# An antibody Fv against a Corynebacterium threonine/serine exporter family protein

The binder covers a mostly helical surface on a threonine/serine exporter family protein from Corynebacterium, possibly one domain of it. An acidic stretch near the N-terminus leads to a hydrophobic patch and a cluster of arginines. All structures and binding outcomes here are computed predictions, not experimental measurements.

Target: MADNHVEFAQEANTALRFGMLLLSAGASSYRVIRAVKRCARSLGFDKADALVGFNTISCTFHHGEEFRTVSPRW

Starting Fv: VH: QVQLVQSGAEMKKPGASVKVSCKASGYTFTSKLMHWVRQAPGQGLEWMGWINRKSGKTNYAQKFQDWVTMTRDTSINTAYMELRLRSDDTAVYYCARLLLFDGGGIHIDWGQGTLVTVSS VL: DIQMTQSPSFLSASVGDRVTITCRASQGIELFLAWYQQKPGKAPKLLIYAASALSRGVPSRFGGSGSGTEFTLTISSLQPEDFATYYCQQFYGPPYTFGPGTKVEIK

Predicted structure:
Amino acid sequence: MADNHVEFAQEANTALRFGMLLLSAGASSYRVIRAVKRCARSLGFDKADALVGFNTISCTFHHGEEFRTVSPRW
Amino acid sequence: QVQLVQSGAEMKKPGASVKVSCKASGYTFTSKLMHWVRQAPGQGLEWMGWINRKSGKTNYAQKFQDWVTMTRDTSINTAYMELRLRSDDTAVYYCARLLLFDGGGIHIDWGQGTLVTVSS
Amino acid sequence: DIQMTQSPSFLSASVGDRVTITCRASQGIELFLAWYQQKPGKAPKLLIYAASALSRGVPSRFGGSGSGTEFTLTISSLQPEDFATYYCQQFYGPPYTFGPGTKVEIK
């Protein structure tokens, strides 16, 4: 069956998409980072560490001992 | 089609406890959190809390902190909400979780609801 | 706790009308707002998340807008199946509170 990796990625991408919505609406990098972190907590992650660049977000998500860095592609 | 199936209606007295189950059935790859929401007859929705189905961690609204216990059994894909009942706890109790799609859509999957009636 | 209010409490409108429902938060919640539709005897159904994003399968006549403390749900052309109660919910921070609801009646 599908495993924790698929569910983890789907939840992480949801938080990143929320951040991308804010970025496209003109929010500052600081507000985007805070929003991604807040969204990640609402999805059950322990924490998220985001970096915002030119029209992109890269974020490392943590849950228990598991962590992954996710960057959206197109 | 409902993919969360809850236990049946309960009739209880004040001071008793009720344990409502919520079983995930069918094919699903969804969020860590199971939320519980209740609705008193003719009233609005009230968020009670969540349980992280993977870690077992919980987060309760303060109103329910001393009254509710949320648990889960991962071997049977079932979440539970146990509530020590007072006379004003008559409500329909729902479980709910996010349903996440490839390509980025969000939906919320709700159980069918469990009516708990508290009468003296 | 973040208090959510809605206006109006109920409204009556004809098929084809444009309907607007307002939701207010007691503090800034950025874009962390969802809208739900609930029909009698049924579980709620997600319409809008992140203030303006349509949930999968939701008709395009539904739209959301707003940020911070004030948000609107708009139904551009009311249909008979839109008879329901509509709730907002903030997910900025727990407890994730709901608004009291707006009942929409169709003539």

Heavy- and light-chain residues carry the prefixes H: and L:, while target residues have none. Numbering is sequential along each chain. Each variant is made from the reference, the best design so far, and compared with it. Mutations carry forward only when the reference changes.

## CDR-H1 and the hydrophobic contacts

What does H:K32R + H:D102R + L:A53I do in CDR-H1, H3 and L2?

Result: It is predicted to be neutral, so the starting design remains the reference. H:R32 keeps the lysine's salt bridge to E11 and hydrogen-bonds to H63, but H:N52 loses its own bond there. H:R102 gives up a hydrogen bond to Q10, and L:I53 only grazes L21.

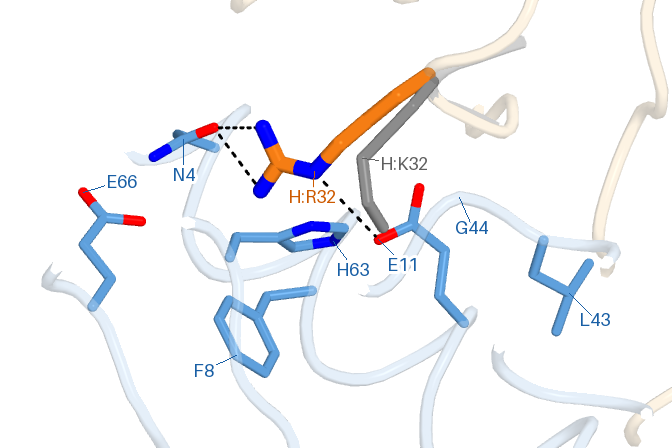
H:K32R near E11 and H63, with the old side chain gray, the new one orange and target residues blue. Only one of the repeated predictions is pictured each time, with dashes for its possible hydrogen bonds; the text goes by what most predictions agree on, which may be fewer bonds.

How does H:F29I + H:K32R + L:L31I fare in CDR-H1 and L1?

Result: Predicted binding is stronger, and this becomes the reference. H:I29 nestles against V6, E7 and Q10, where phenylalanine made little contact. L:I31 adds F18 to its contact with L22. H:R32 behaves much as in the previous variant, so the gain plausibly comes from the isoleucines.

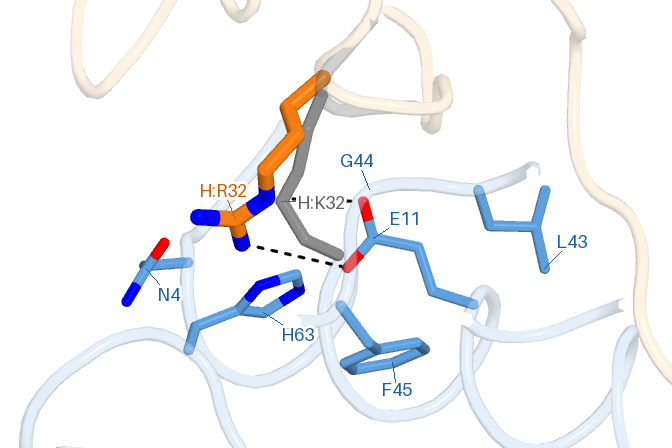
H:K32R with E11, G44 and H63.

What about H:F101L + L:F32I + L:F91D, in CDR-H3, L1 and L3?

Result: It is predicted to impair binding severely, leaving no reliable placement. In the reference, L:F32 lies against F18, A35, R38 and C39, and L:F91 also meets F18, whereas H:F101 only brushes Q10. Shrinking one light-chain ring and replacing the other with a charge probably undermines the hydrophobic contact.

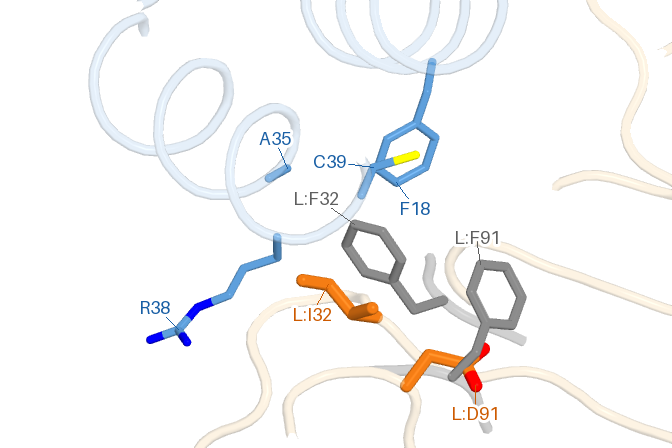
L:F32I and L:F91D with F18, A35, R38 and C39.

What follows from H:L33G + H:L98K, in CDR-H1 and H3?

Result: Predicted binding is far weaker, with no dependable bound structure. H:L33 normally covers L43 and G44, with H:L98 at the fringe of L43. Glycine removes that cover and lysine brings charge beside a nonpolar residue; either could be responsible.

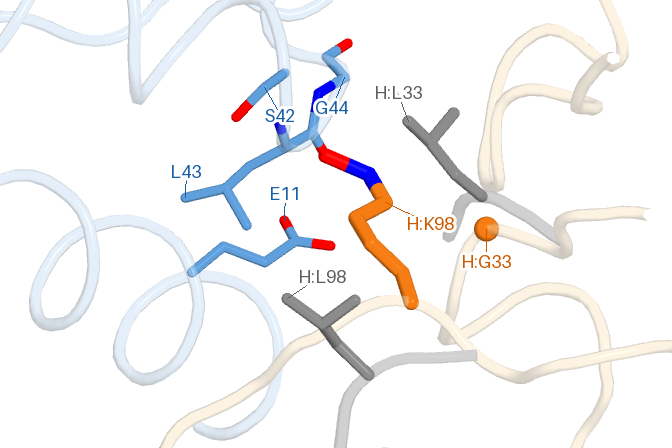
H:L33G and H:L98K near L43 and G44.

## CDR-H2, CDR-H3 and the light-chain loops

How does H:K54R + L:A53L + L:Y92W perform in CDR-H2, L2 and L3?

Result: It is predicted to improve binding and becomes the reference. H:R54 retains the salt bridge to E7 and hydrogen-bonds to N4, while neighboring H:R53 now pairs with E7 too. L:L53 reaches L21. L:W92 loses tyrosine's side-chain hydrogen bond to R38 but keeps the backbone one and spreads across R34 and R38. Any of these may contribute.

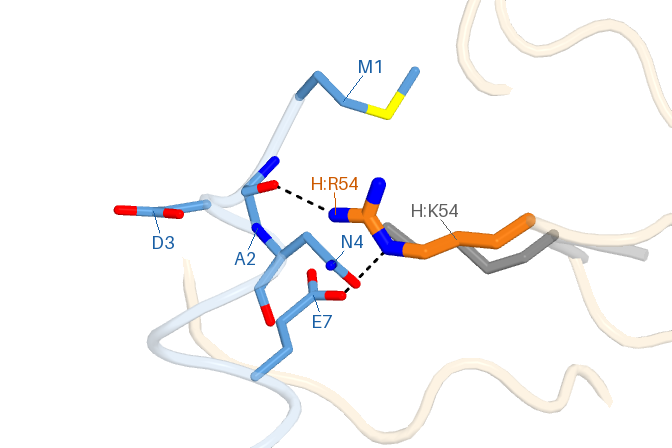
H:K54R with N4 and E7.

What does H:L100S + H:I106Q do within CDR-H3?

Result: The pair is predicted to be strongly deleterious, and the complex becomes uncertain. The reference rests H:L100 on Q10 and E11, and H:I106 on T14. Polar replacements probably lose useful nonpolar contact with this helix.

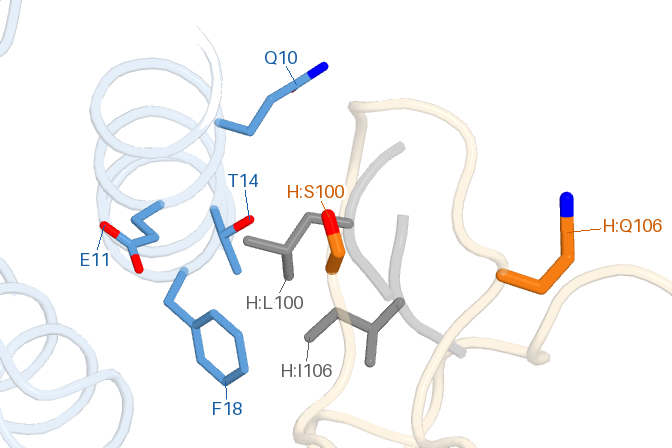
H:L100S and H:I106Q overlaid on the reference pose, near Q10, E11 and T14.

What happens with L:E30F + L:I31Y + L:G93L, in CDR-L1 and L3?

Result: Predicted binding is weaker. L:F30 trades a salt bridge to R34 for contact with L22 and R31. L:Y31 extends from L22 to L21 and F18, hydrogen-bonding to the F18 backbone, and L:L93 leans on R38. The added bulk may not repay the lost charge pair.

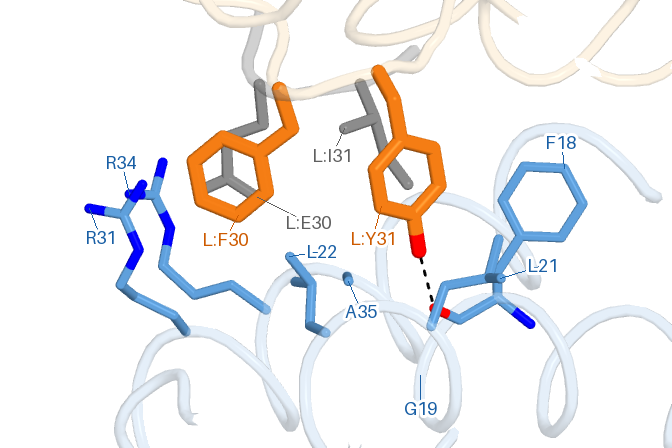
L:E30F and L:I31Y with F18, L22, R31 and R34.

And H:G104D + L:G93N, in CDR-H3 and L3?

Result: This is predicted to impair binding. L:N93 hydrogen-bonds to R38 and R41, where glycine made scant contact. However, H:D104 loses glycine's backbone hydrogen bond to R17 and finds no lasting partner, which may outweigh that gain.

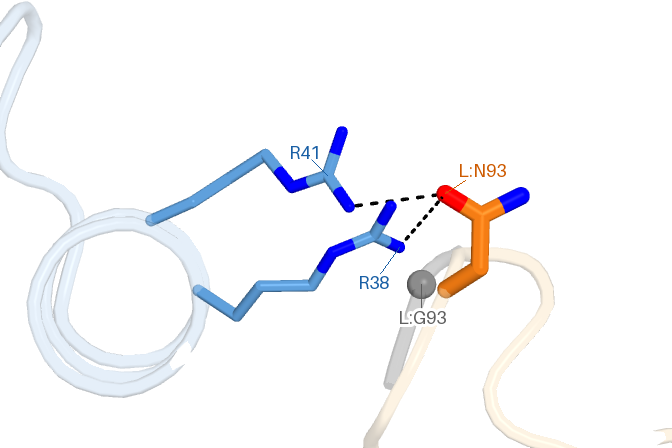
L:G93N with R38 and R41.

## The heavy-chain loops and their neighbors

How does H:R32Y + H:R53Y + H:L100V fare across the heavy-chain CDRs?

Result: Predicted binding is much weaker, and no trustworthy arrangement emerges. Tyrosines cannot reproduce the salt bridges from H:R32 to E11 and H:R53 to E7, and valine shortens the side chain lying on Q10 and E11. Lost charge pairing is a likely contributor.

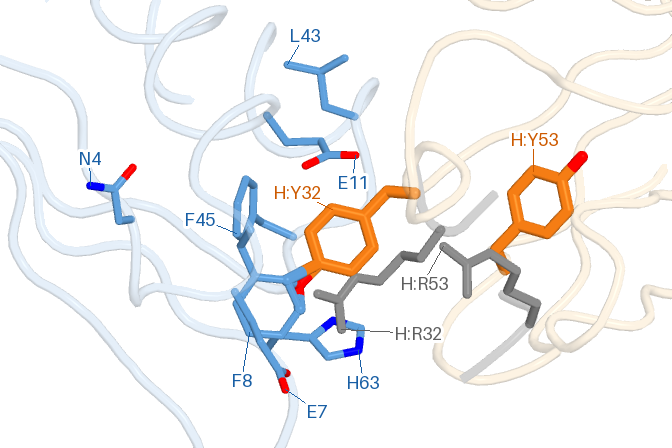
H:R32Y and H:R53Y near E7, E11 and H63.

What comes of H:N52S + H:G103A + L:Y96L, in CDR-H2, H3 and L3?

Result: The combination is predicted to be highly deleterious. H:S52 gains a hydrogen bond to H63 and L:L96 still meets S42, but H:A103 loses glycine's backbone bond to R17. The binder shifts, and H:I29 leaves V6 and Q10. The glycine may help shape the loop, though it is not tested alone.

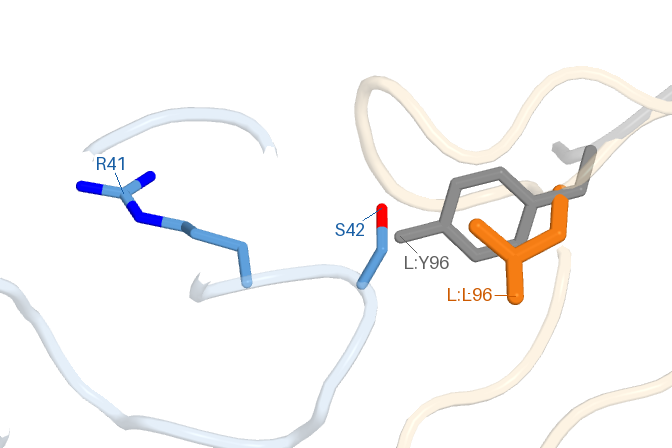
L:Y96L with R41 and S42.

What about H:S31K + H:G104N + L:A50W, in CDR-H1, H3 and L2?

Result: It is predicted to impair binding greatly, with no credible docking position. In the reference, H:S31 hydrogen-bonds to the L43 backbone, the H:G104 backbone bonds to R17, and L:A50 sits against F18. All grow larger, so crowding is possible.

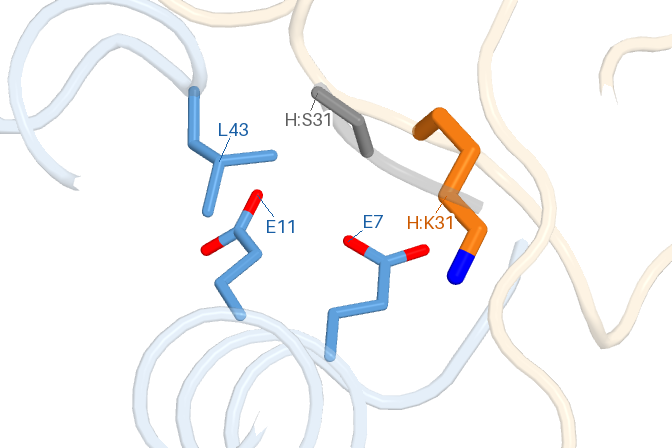
H:S31K overlaid on the reference pose, near E7, E11 and L43.

How does H:Y27L + H:R54W do in CDR-H1 and H2?

Result: Predicted binding is weaker. Neither residue at H:27 holds a steady contact here. H:W54 lies against N4 and E7 and hydrogen-bonds to E7, but that appears to be a poor substitute for arginine's salt bridge.

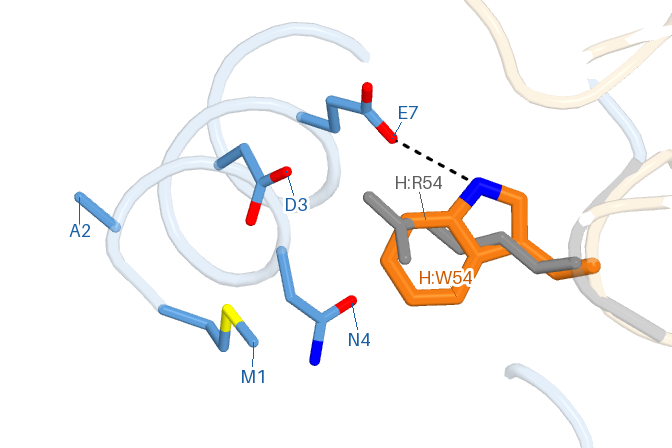
H:R54W with N4 and E7.

## CDR-L3 and the heavy-chain contacts

What does H:D102E + L:G93D do in CDR-H3 and L3?

Result: The pair is predicted to be beneficial and becomes the reference. L:D93 forms salt bridges to R38 and R41, L:E30 gains one to R31, and the L:W92 backbone bonds to R41. H:E102 loses aspartate's hydrogen bond to Q10, so charge pairing with the arginines is the likelier explanation.

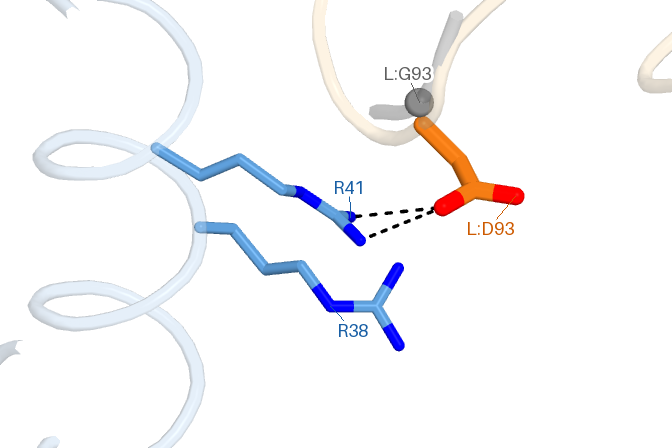
L:G93D with R38 and R41.

What happens with H:I29L + H:R32S + L:D93E, in CDR-H1 and L3?

Result: Predicted binding is far weaker. H:S32 still hydrogen-bonds to E11 but loses the salt bridge and the bonds to N4 and H63. H:L29 drops E7, and L:E93 pairs with R38 but no longer R41. These losses probably add up.

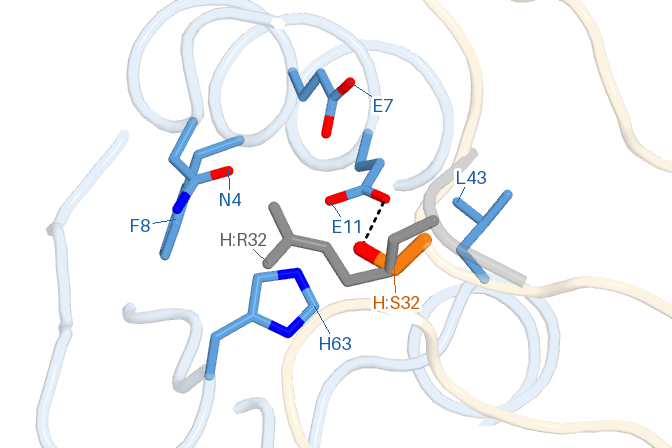
H:R32S with N4, E11 and H63.

How does H:T28P + H:L100F + L:F91I perform in CDR-H1, H3 and L3?

Result: It is predicted to be deleterious. H:F100 keeps leucine's contacts with Q10 and E11, and H:P28 gives up only a marginal touch on A2. L:I91 leaves F18, while L:F32 and L:W92 lose interactions with R38, suggesting that the ring supports its neighbors.

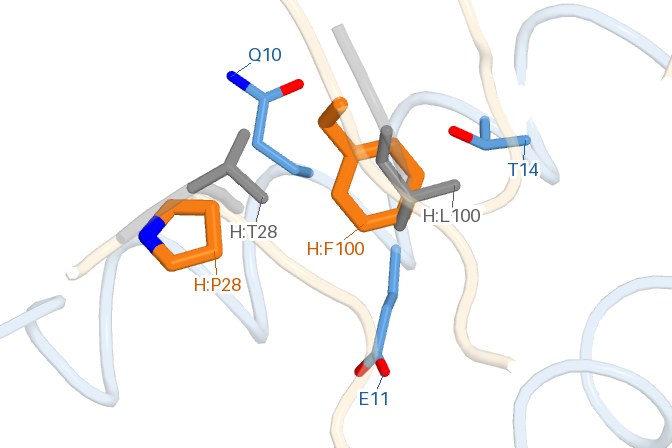
H:L100F and H:T28P, shown with Q10, E11 and T14.

And H:R32K + H:G104F + L:F91Y, in the same loops?

Result: Predicted binding is essentially unchanged, so the reference stays. H:K32 preserves the E11 salt bridge, and L:Y91 preserves contact with F18. H:F104 spreads over T14, R17, F18 and L21, so this position can accept bulk. Lost contacts from L:F32 and L:W92 to R38 may offset that gain.

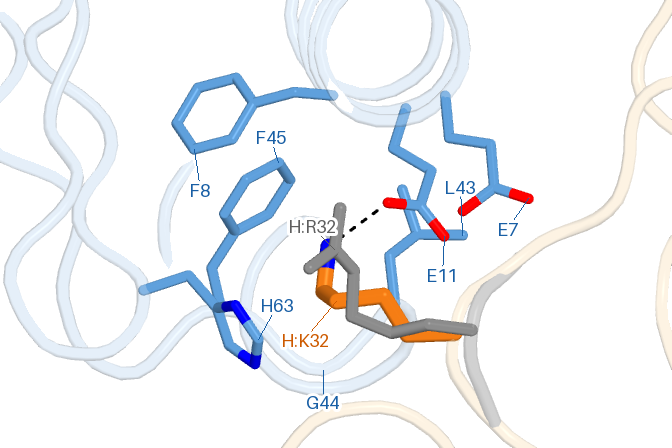
H:R32K with E11, G44 and H63.

What does H:S31V + H:R54L + L:F91M do in CDR-H1, H2 and L3?

Result: It is predicted to impair binding. H:V31 touches E11 but lacks serine's hydrogen bond to the L43 backbone. H:L54 cannot pair with E7, H:R53 also loses that salt bridge, and L:M91 leaves F18. Both the acidic and the hydrophobic sites seem less well served.

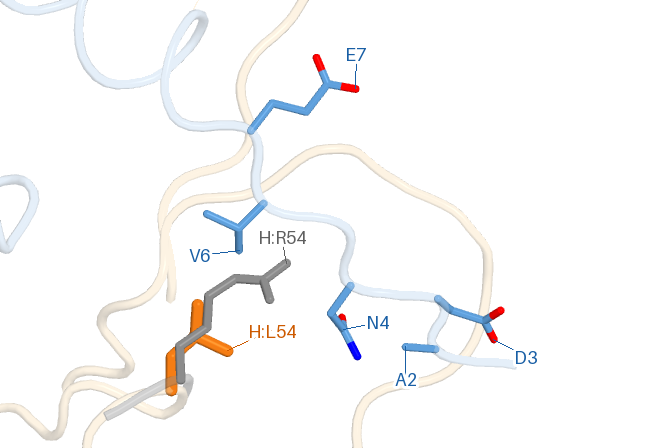
H:R54L with N4, V6 and E7.

## The whole interface

The best design carries H:F29I + H:K32R + H:K54R + H:D102E + L:L31I + L:A53L + L:Y92W + L:G93D. Its predicted binding is far stronger than the starting design's, and its interface is modelled with confidence.

Final Fv: VH: QVQLVQSGAEMKKPGASVKVSCKASGYTITSRLMHWVRQAPGQGLEWMGWINRRSGKTNYAQKFQDWVTMTRDTSINTAYMELRLRSDDTAVYYCARLLLFEGGGIHIDWGQGTLVTVSS VL: DIQMTQSPSFLSASVGDRVTITCRASQGIEIFLAWYQQKPGKAPKLLIYAASLLSRGVPSRFGGSGSGTEFTLTISSLQPEDFATYYCQQFWDPPYTFGPGTKVEIK

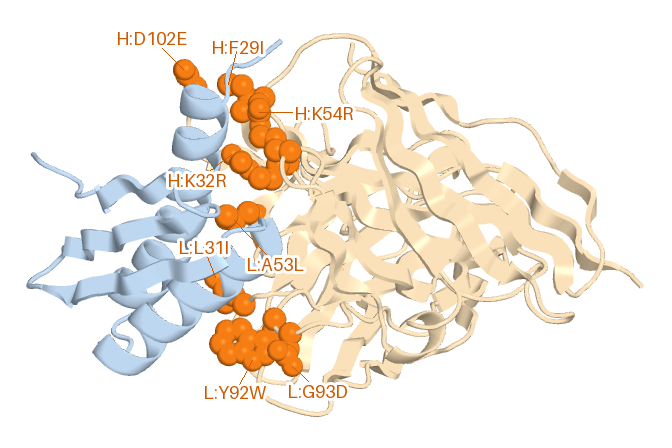
The final complex, with the target pale blue, the binder pale orange and side chains that differ from the start as orange spheres.

Because the mutations come in groups, individual preferences are inferences. The predictions favor positive charge facing the acidic helix: arginine or lysine at H:32 for E11, and arginines at H:53 and H:54 for E7. Facing R31, R34, R38 and R41, they favor negative charge, with glutamate at L:30 and aspartate at L:93, alongside tryptophan at L:92.

Around F18, L21 and L22, they favor aromatic rings at L:32 and L:91, isoleucine at L:31 and a small residue at L:50. On the heavy chain, H:I29 and H:L100 supply nonpolar contact with the first helix, while H:L33 and H:S31 meet L43.

Changes to avoid, on these predictions, are replacing the salt-bridging residues with uncharged ones, removing the light-chain rings, making the heavy chain's nonpolar contacts polar, and altering H:G103 or placing aspartate or asparagine at H:104.